Editing a minibinder against bacteriohemerythrin

The target is bacteriohemerythrin from Zoogloeaceae.

Target sequence: MDKPAPLVWNDSLITGVPEIDAQHQILVHTLNEAGDRLSRGASVEDYEAISRELLSYALYHFETEEALMQEYGYEHSEAHDAHRHQAEHRGFTQQVIAVREQLKAGILTPPESLMAFLNDWLLRHIMLTDKRLAAFILARRSRAPGIG

Starting binder sequence: GSAAEKELMEFLGERRPEPMARRIIRYFFAYLRTNDPIEWKEAYYAVVVNVEEFQLKHKSISEKTLKKLLSLLEEDYERRVREAEEAARR

Modelled complex:
């Protein structure tokens, strides 16, 4: 069986919002470390640490994006896009919780399936959803009459 | 509020909370404010994973309040899970 290919950070993932981009790089690193750990043996302890680290950092990252939505009025200007974005955050959170609940029941999600889901989710979320928020933010940052 | 809520507020009032501690408190209040099983389950896990990360990062800090908060949270979570399972069997 082939192990999942690691994520490759590249310029196409850059949103242009520095705080989002920095956190995306950390998420890519986190997922790649998770894949490496699971390829070396998928113990209960590995699943616990991976799901904990990922959920904790993802929640922090989602808070950053949602605070930016509020700061720039995204929820008012682009309500449909804002709700869809927040729903994607909740959906990811629920999937990682499901991994932890299965673990409590003694069920280990197959490593390939878990990493395929996580990698695909992150790439799609960045490319389709985070970039939309970032474009909105950048348009508003460039219009501010910015002299203090 | 509950005993856990009071103790957490005392922890806040005695210290300048770190950003992670502030997030834990927000998630705990989110747990308390909702009766939606999807929402309180999400909030429960948000509290748990962040307390665990906080404890690993800050081993030298007294964690008595966080341990008590976790104990109360776990007890209430088990009650809510049991009640939700009983409701689903109807």

All structures and changes in binding described here come from computer prediction, not from laboratory measurement.

The first mutant of the binder is R23A+E42D+V49R. In the starting design, our baseline, R23 lies against target Y60, hydrogen bonds to the backbone of target S56 and forms a salt bridge with target E63. Binder E42 engages target R90, Q94 and I97, while V49 nestles among target R52, L55, S56 and R100. Predicted binding is much weaker, and the model cannot place the mutant reliably. An arginine at 49 would crowd two target arginines, but the losses at 23 and 42 could matter as much.

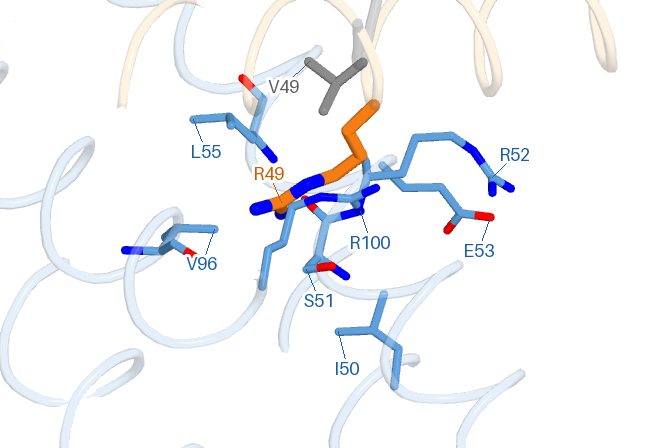
V49R on the baseline pose near target R52, L55 and R100, with the old side chain gray, the new one orange and target residues blue. In every panel, a dashed line is a polar contact in that particular model; the text counts only contacts that most of the models share.

P37K changes a proline in the binder's third helix that has no lasting contact with the target. The modelled interaction gets much weaker, with no dependable binding geometry. No lost contact explains this. Proline may help set the start of the helix, or lysine may be repelled by nearby target R90.

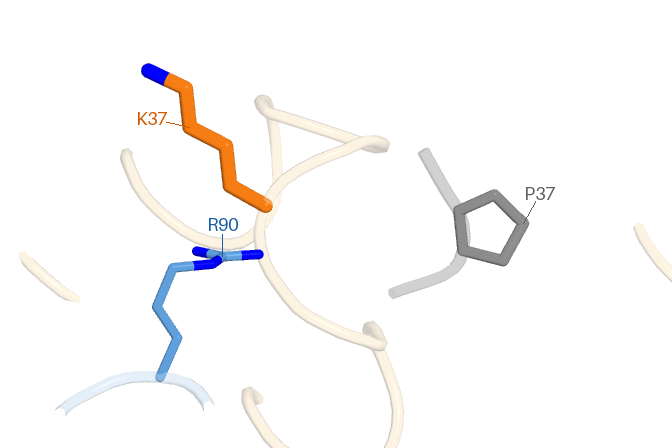
P37K overlaid on the baseline pose, with target R90.

E42W replaces the binder glutamate that pairs with target R90, hydrogen bonds to target Q94 and rests against target I97. The mutant ranks worse, and its position on the target is uncertain. Tryptophan is bulky and has no carboxylate, so it probably gives up the polar interactions without fitting well enough to compensate.

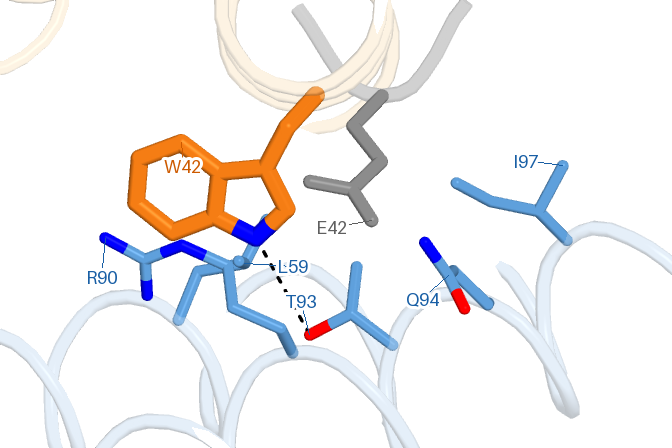
E42W with target L59, R90, T93, Q94 and I97.

In R23S+Y44F+V49D, the binder edits fall on the arginine reaching target S56, Y60 and E63, a tyrosine that grazes target K104, and the valine beside target L55. This mutant is far less likely to bind, by the model, and has no settled pose. Aspartate might seem suited to target R52 and R100, but burying its charge against L55 could be costly. The shortened side chain at 23 is another suspect.

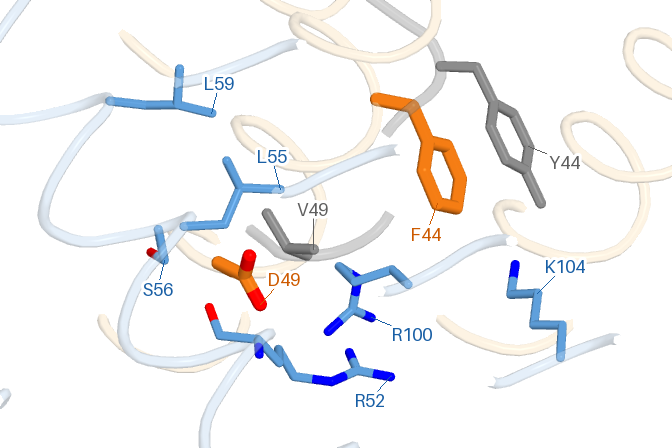
V49D and Y44F with target R52, L55, S56, L59, R100 and K104.

R23Q+Y27H+I38S alters two binder residues that meet target E63, R23 through a salt bridge and Y27 through a hydrogen bond and close contact. Binder I38 only brushes target R90 and Q94. Predicted binding is sharply reduced, and no trustworthy complex emerges. Disturbing two partners of E63 at once is a plausible cause, though the edits cannot be separated here.

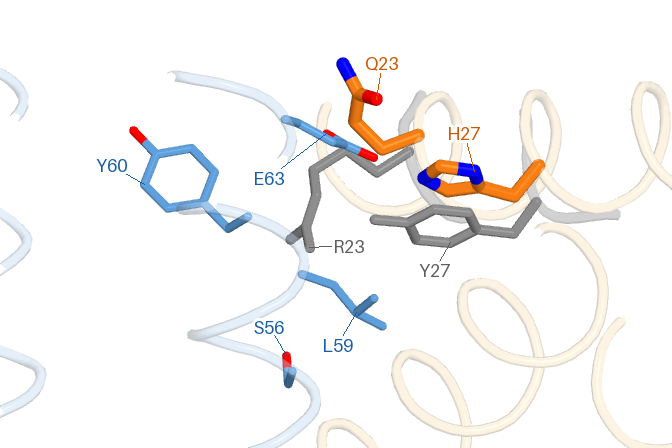
R23Q and Y27H placed on the baseline pose, with target S56, L59, Y60 and E63.

Next comes R23K+N50V+E53Q. Besides the arginine at target Y60 and E63, it changes binder N50, which hydrogen bonds to target S56, and binder E53, which pairs with target R52 while sitting near the like-charged target E53. The mutant ranks far worse and cannot be positioned with confidence. Lysine preserves the charge at 23, but valine cannot make the side-chain hydrogen bond and glutamine cannot make the salt bridge. Those losses may outweigh any relief of repulsion.

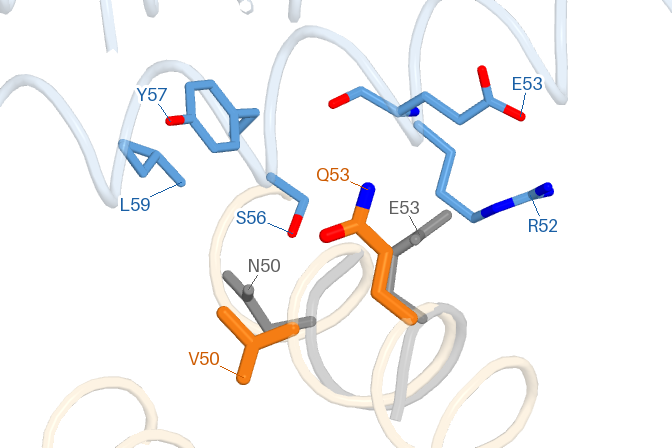
E53Q and N50V on the baseline pose, among target R52, E53, S56, Y57 and L59.

R23F+Y44G+E53K replaces the binder arginine lying on target Y60, the tyrosine near target K104 and the glutamate paired with target R52. Predicted binding is much weaker, leaving the pose unresolved. Phenylalanine could in principle stack on Y60, but it cannot pair with target E63. Glycine also tends to destabilize helices, and lysine would face a positive charge, so each edit has a possible cost.

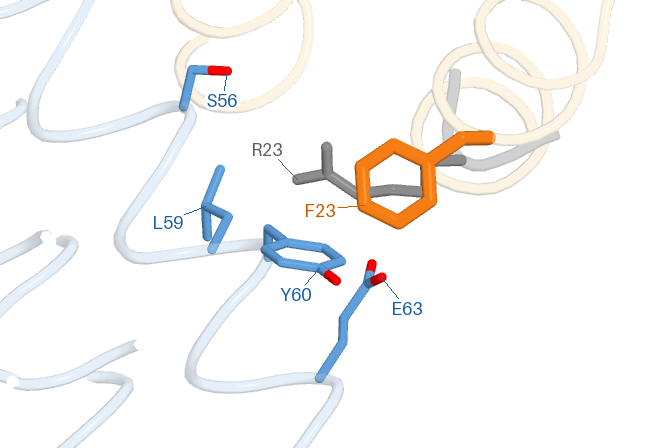
R23F superimposed on the baseline pose, with target S56, L59, Y60 and E63.

Y45R exchanges the binder tyrosine whose ring lies against target I97, R100 and E101. The modelled interaction gets far weaker, and no reliable arrangement is found. Although arginine might pair with E101, it would also approach target R100 and K104. The likely lesson is that this patch prefers a broad, uncharged ring to a flexible cation.

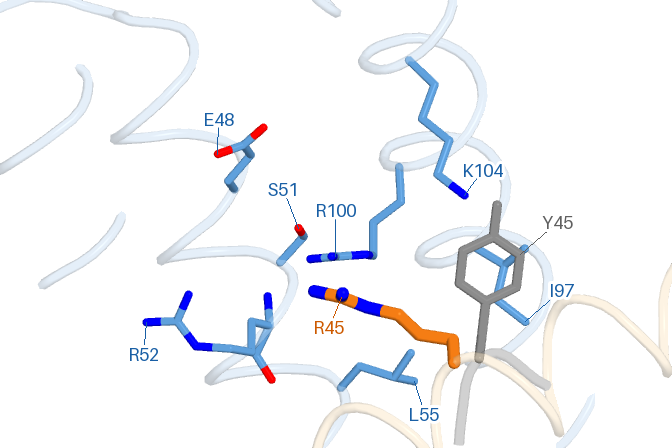
Y45R on the baseline pose, with target residues including I97, R100 and K104.

Y27H is now made alone, at the binder tyrosine that touches and hydrogen bonds to target E63. The mutant is much less likely to bind, by the model, which gives it no firm placement. Histidine can donate a hydrogen bond, but it is shorter and probably matches neither the reach nor the surface of tyrosine. This edit could by itself account for the result of R23Q+Y27H+I38S.

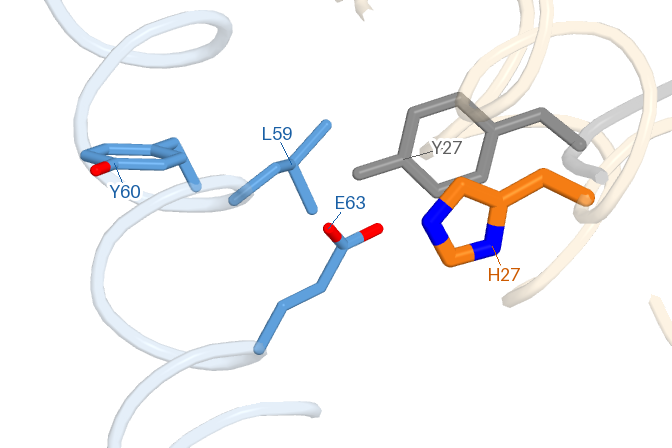
Y27H overlaid on the baseline pose, with target L59, Y60 and E63.

R23E+E39L+E52N changes the binder arginine paired with target E63, a glutamate at the fringe of target R90, and binder E52, which lies along target R52 and forms a salt bridge with target R100. Predicted binding falls steeply, and the geometry is uncertain. Reversing the charge at 23 would set an acid against E63, while asparagine at 52 forfeits a salt bridge. Every mutant altering R23 has ranked far worse, but always with other edits present.

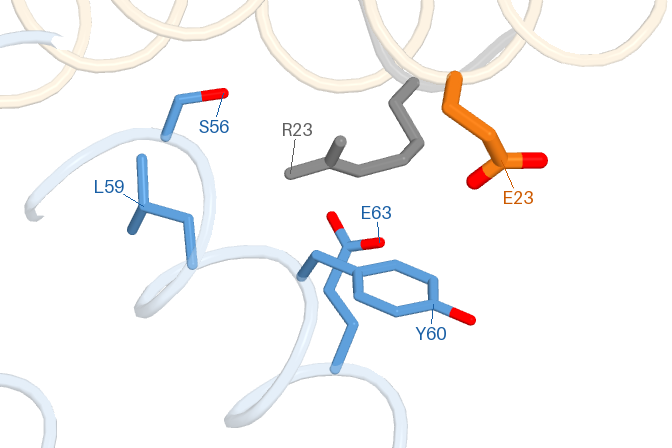
R23E on the baseline pose, with target S56, L59, Y60 and E63.

F29D+I38E+T65S involves binder F29 in the second helix and T65 in the fourth, neither in steady contact with the target, and I38, which skims target R90 and Q94. Predicted binding is greatly improved, and this mutant becomes the baseline. The new E38 hydrogen bonds to target Q94, while D29 and S65 stay clear of the target. Binder R23 loses its hydrogen bond to the target S56 backbone, and binder K41 loses its salt bridge with target E101. These contacts hardly explain so large a gain, and no single edit can be credited.

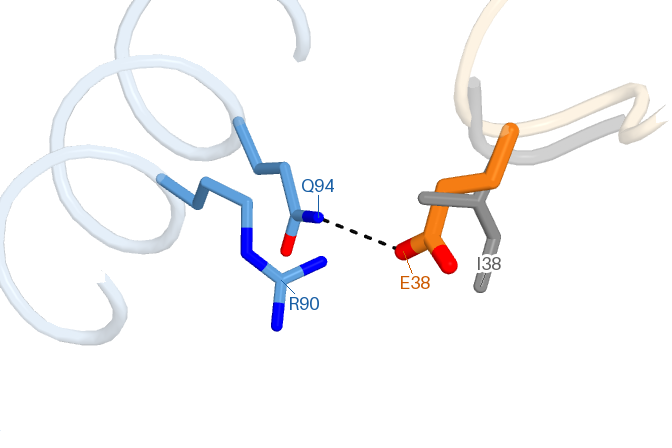
I38E with target R90 and Q94.

On this baseline, E53R reverses the charge of the binder glutamate that touches and pairs with target R52. The mutant ranks far worse. The new arginine does form a salt bridge with target E53 and contacts target S56, and binder E52 takes up a pairing with target R52. New salt bridges are therefore no guarantee of a gain. Together with the glutamine and lysine mutants, this suggests that binder position 53 is best kept acidic, facing target R52.

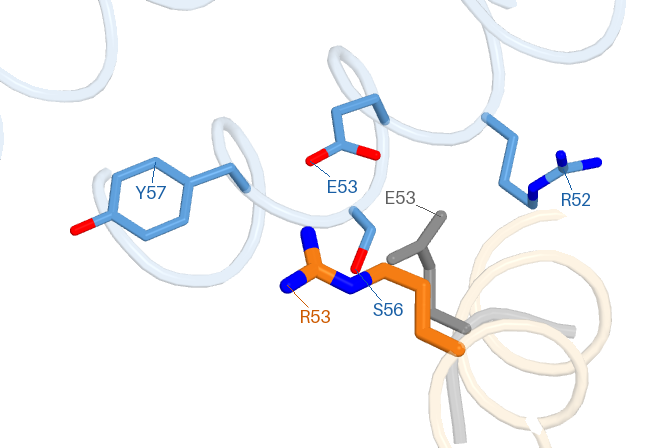
E53R with target R52, E53, S56 and Y57.

W40R replaces a tryptophan in the binder's third helix that makes no consistent target contact. Predicted binding is stronger, and the edit joins F29D+I38E+T65S in the baseline. R40 does not engage the target either, but its neighbor, binder K41, now leans on target I97 and regains its salt bridge with target E101. The effect appears indirect, perhaps a small adjustment in how the helix presents its side chains.

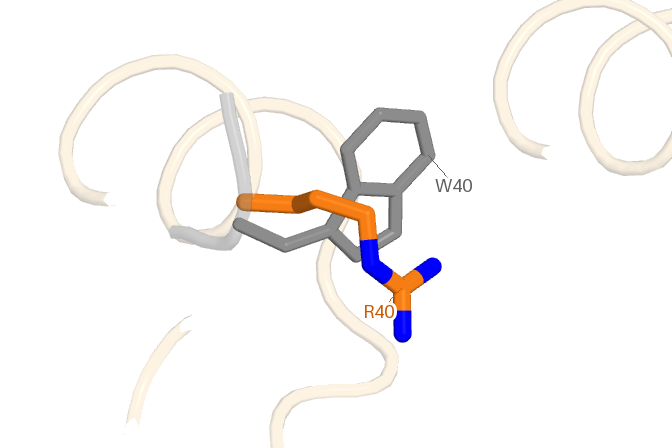
W40R, with no target residue close enough to be drawn.

Y27F+V49I+E74L edits the binder tyrosine bonded to target E63, the valine enclosed by target R52, L55, S56 and R100, and a glutamate that just reaches target K104. The modelled interaction gets much weaker. F27 now touches target L59 instead of E63, I49 keeps the same neighbors as valine, and L74 makes no steady contact. Elsewhere, binder K41 leaves target I97, binder Y45 leaves target R100, and binder E52 comes near the like-charged target E48. The missing hydroxyl at 27 would fit the histidine result, but the larger residue at 49 may also shift the helix.

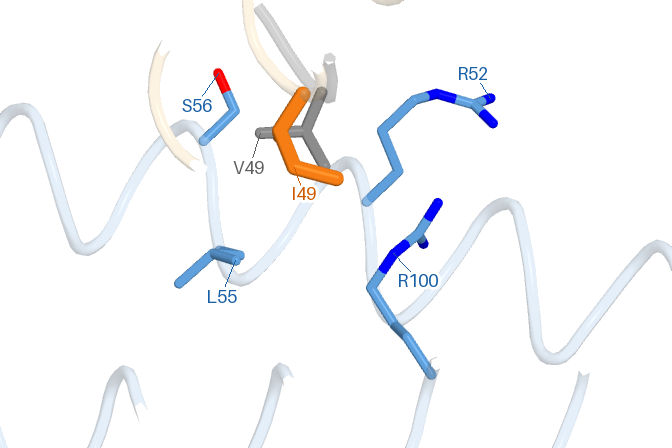
V49I with target R52, L55, S56 and R100.

E38V changes a binder glutamate that, in the current baseline, makes only a glancing contact with target Q94. Predicted binding is essentially unchanged, and the baseline stays. Valine lightly touches target R90 and Q94. Neither a charge nor a hydrogen bond seems necessary at this edge of the interface.

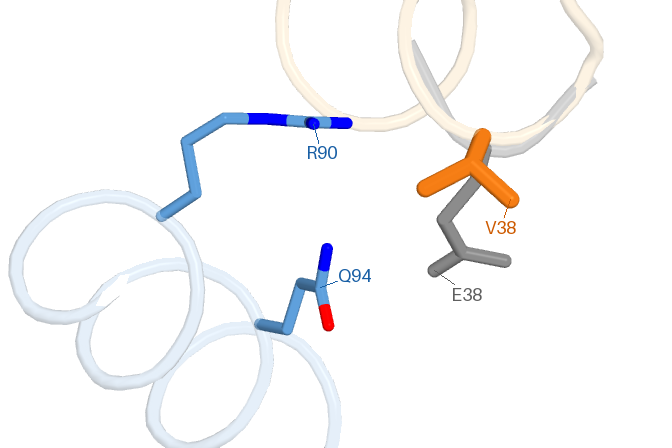
E38V with target R90 and Q94.

E10K+E14D+E38I combines binder edits in the first helix and the following loop, where the old residues have no steady target contact, with a return to isoleucine at the position skirting target Q94. The mutant ranks about the same and is not carried forward. K10 and D14 remain off the interface, and I38 grazes target R90 and Q94. Since restoring isoleucine has no evident cost, the earlier large gain may owe more to F29D, T65S or both than to I38E.

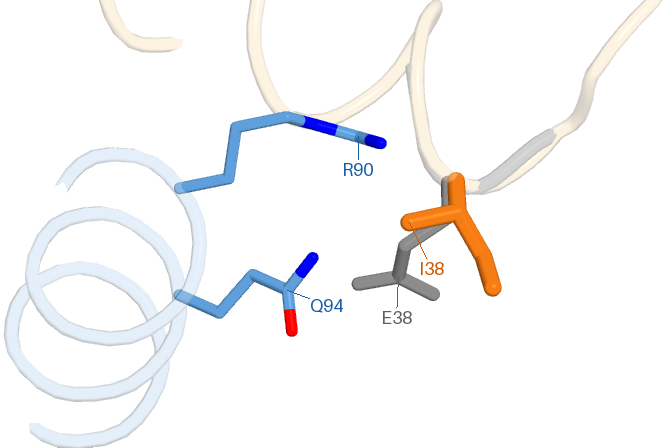
E38I with target R90 and Q94.

E38D shortens the same binder side chain at the margin of target Q94. Predicted binding is again about level, so glutamate is retained. D38 makes slight contact with target R90. Farther away, binder R23 gains a salt bridge with target E63 as binder Y27 loses its hydrogen bond and contact there. This suggests that E63 can trade partners, and that the value of Y27 may go beyond one hydrogen bond.

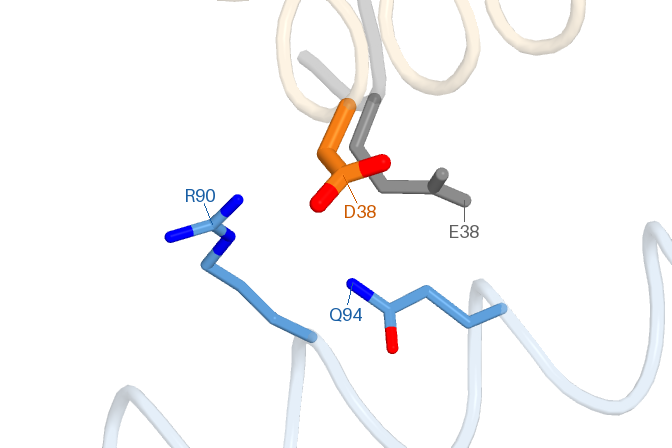
E38D with target R90 and Q94.

E38D+E42D+Y45K adds two binder edits to that substitution beside target Q94. In the baseline, E42 hydrogen bonds to Q94 and lies against both it and target I97, while Y45 covers target I97, R100 and E101. This mutant is far less likely to bind, by the model, and lacks a dependable pose. E38D was neutral alone, which points to the other edits. Aspartate may fall short of Q94, and lysine, like arginine before it, swaps the ring at 45 for a positive charge.

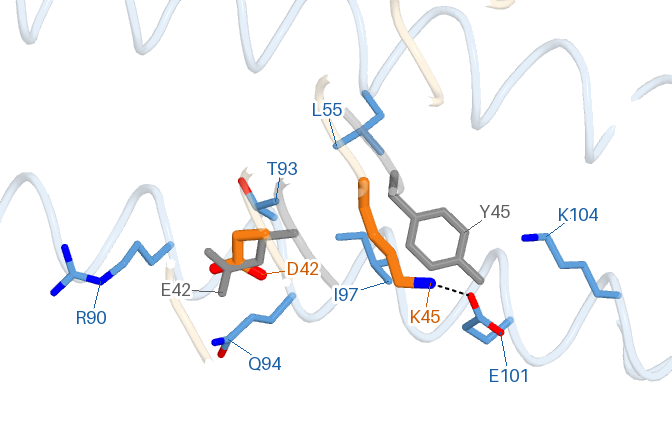
E42D and Y45K with target residues including R90, Q94, I97, E101 and K104.

E52M replaces the binder glutamate that rests along target R52 and pairs with target R100. Predicted binding is greatly reduced. The binder adopts a different pose, with M52 against target L13 and L123, away from the original site. Methionine offers a nonpolar chain but no charge, so the salt bridge with R100 probably helps hold the binder in place.

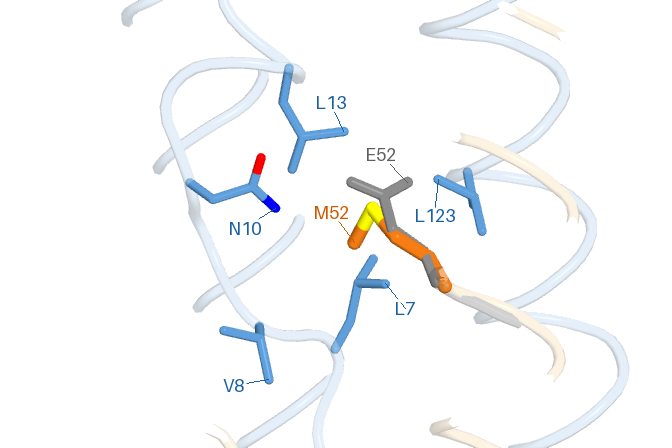
E52M, with the baseline binder laid onto the mutant's pose near target L7, V8, N10, L13 and L123.

The best design overall is F29D+I38E+W40R+T65S. It ranks far better than the starting design, and its interface is predicted with confidence.

Final binder sequence: GSAAEKELMEFLGERRPEPMARRIIRYFDAYLRTNDPEERKEAYYAVVVNVEEFQLKHKSISEKSLKKLLSLLEEDYERRVREAEEAARR

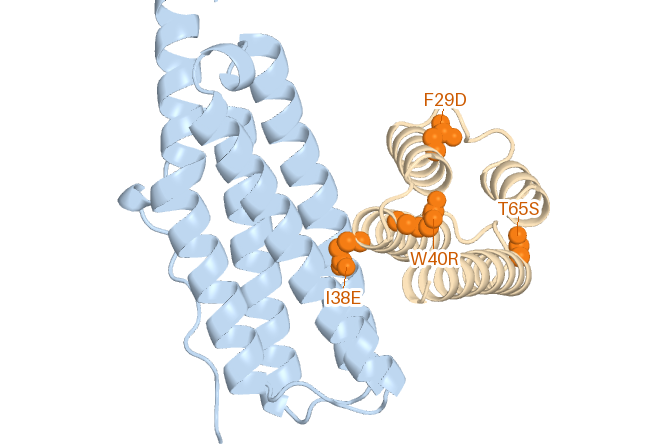
The final complex, with the target pale blue, the binder pale orange and the side chains that differ from the start as orange spheres.

Against this target, the predictions favor keeping the interface formed by the binder's second and third helices. At one side, binder R23, R26 and Y27 gather around target E63, with R23 also covering target Y60. Positive charge and a tyrosine suit this patch, although R23 was never edited alone and R26 was never edited at all. Along the third helix, the predictions favor glutamate at 42 for target Q94 and I97, and tyrosine at 45 across target I97, R100 and E101, supported by binder K41 pairing with E101. Glutamates at binder 52 and 53 meet target R100 and R52, respectively. A compact valine at 49 beside target L55 and an asparagine at 50 bonded to target S56 also seem worth keeping, though that evidence comes only from combined edits.

The predictions disfavor positive charge at binder 45 or 53, loss of the acid at 52, tryptophan at 42, histidine at 27 and lysine in place of P37. Position 38 accepts both acidic and nonpolar side chains. The predicted gains come with the central contact residues left intact and changes made around them, including polar or charged replacements for binder F29 and W40, which make no steady contact with the target.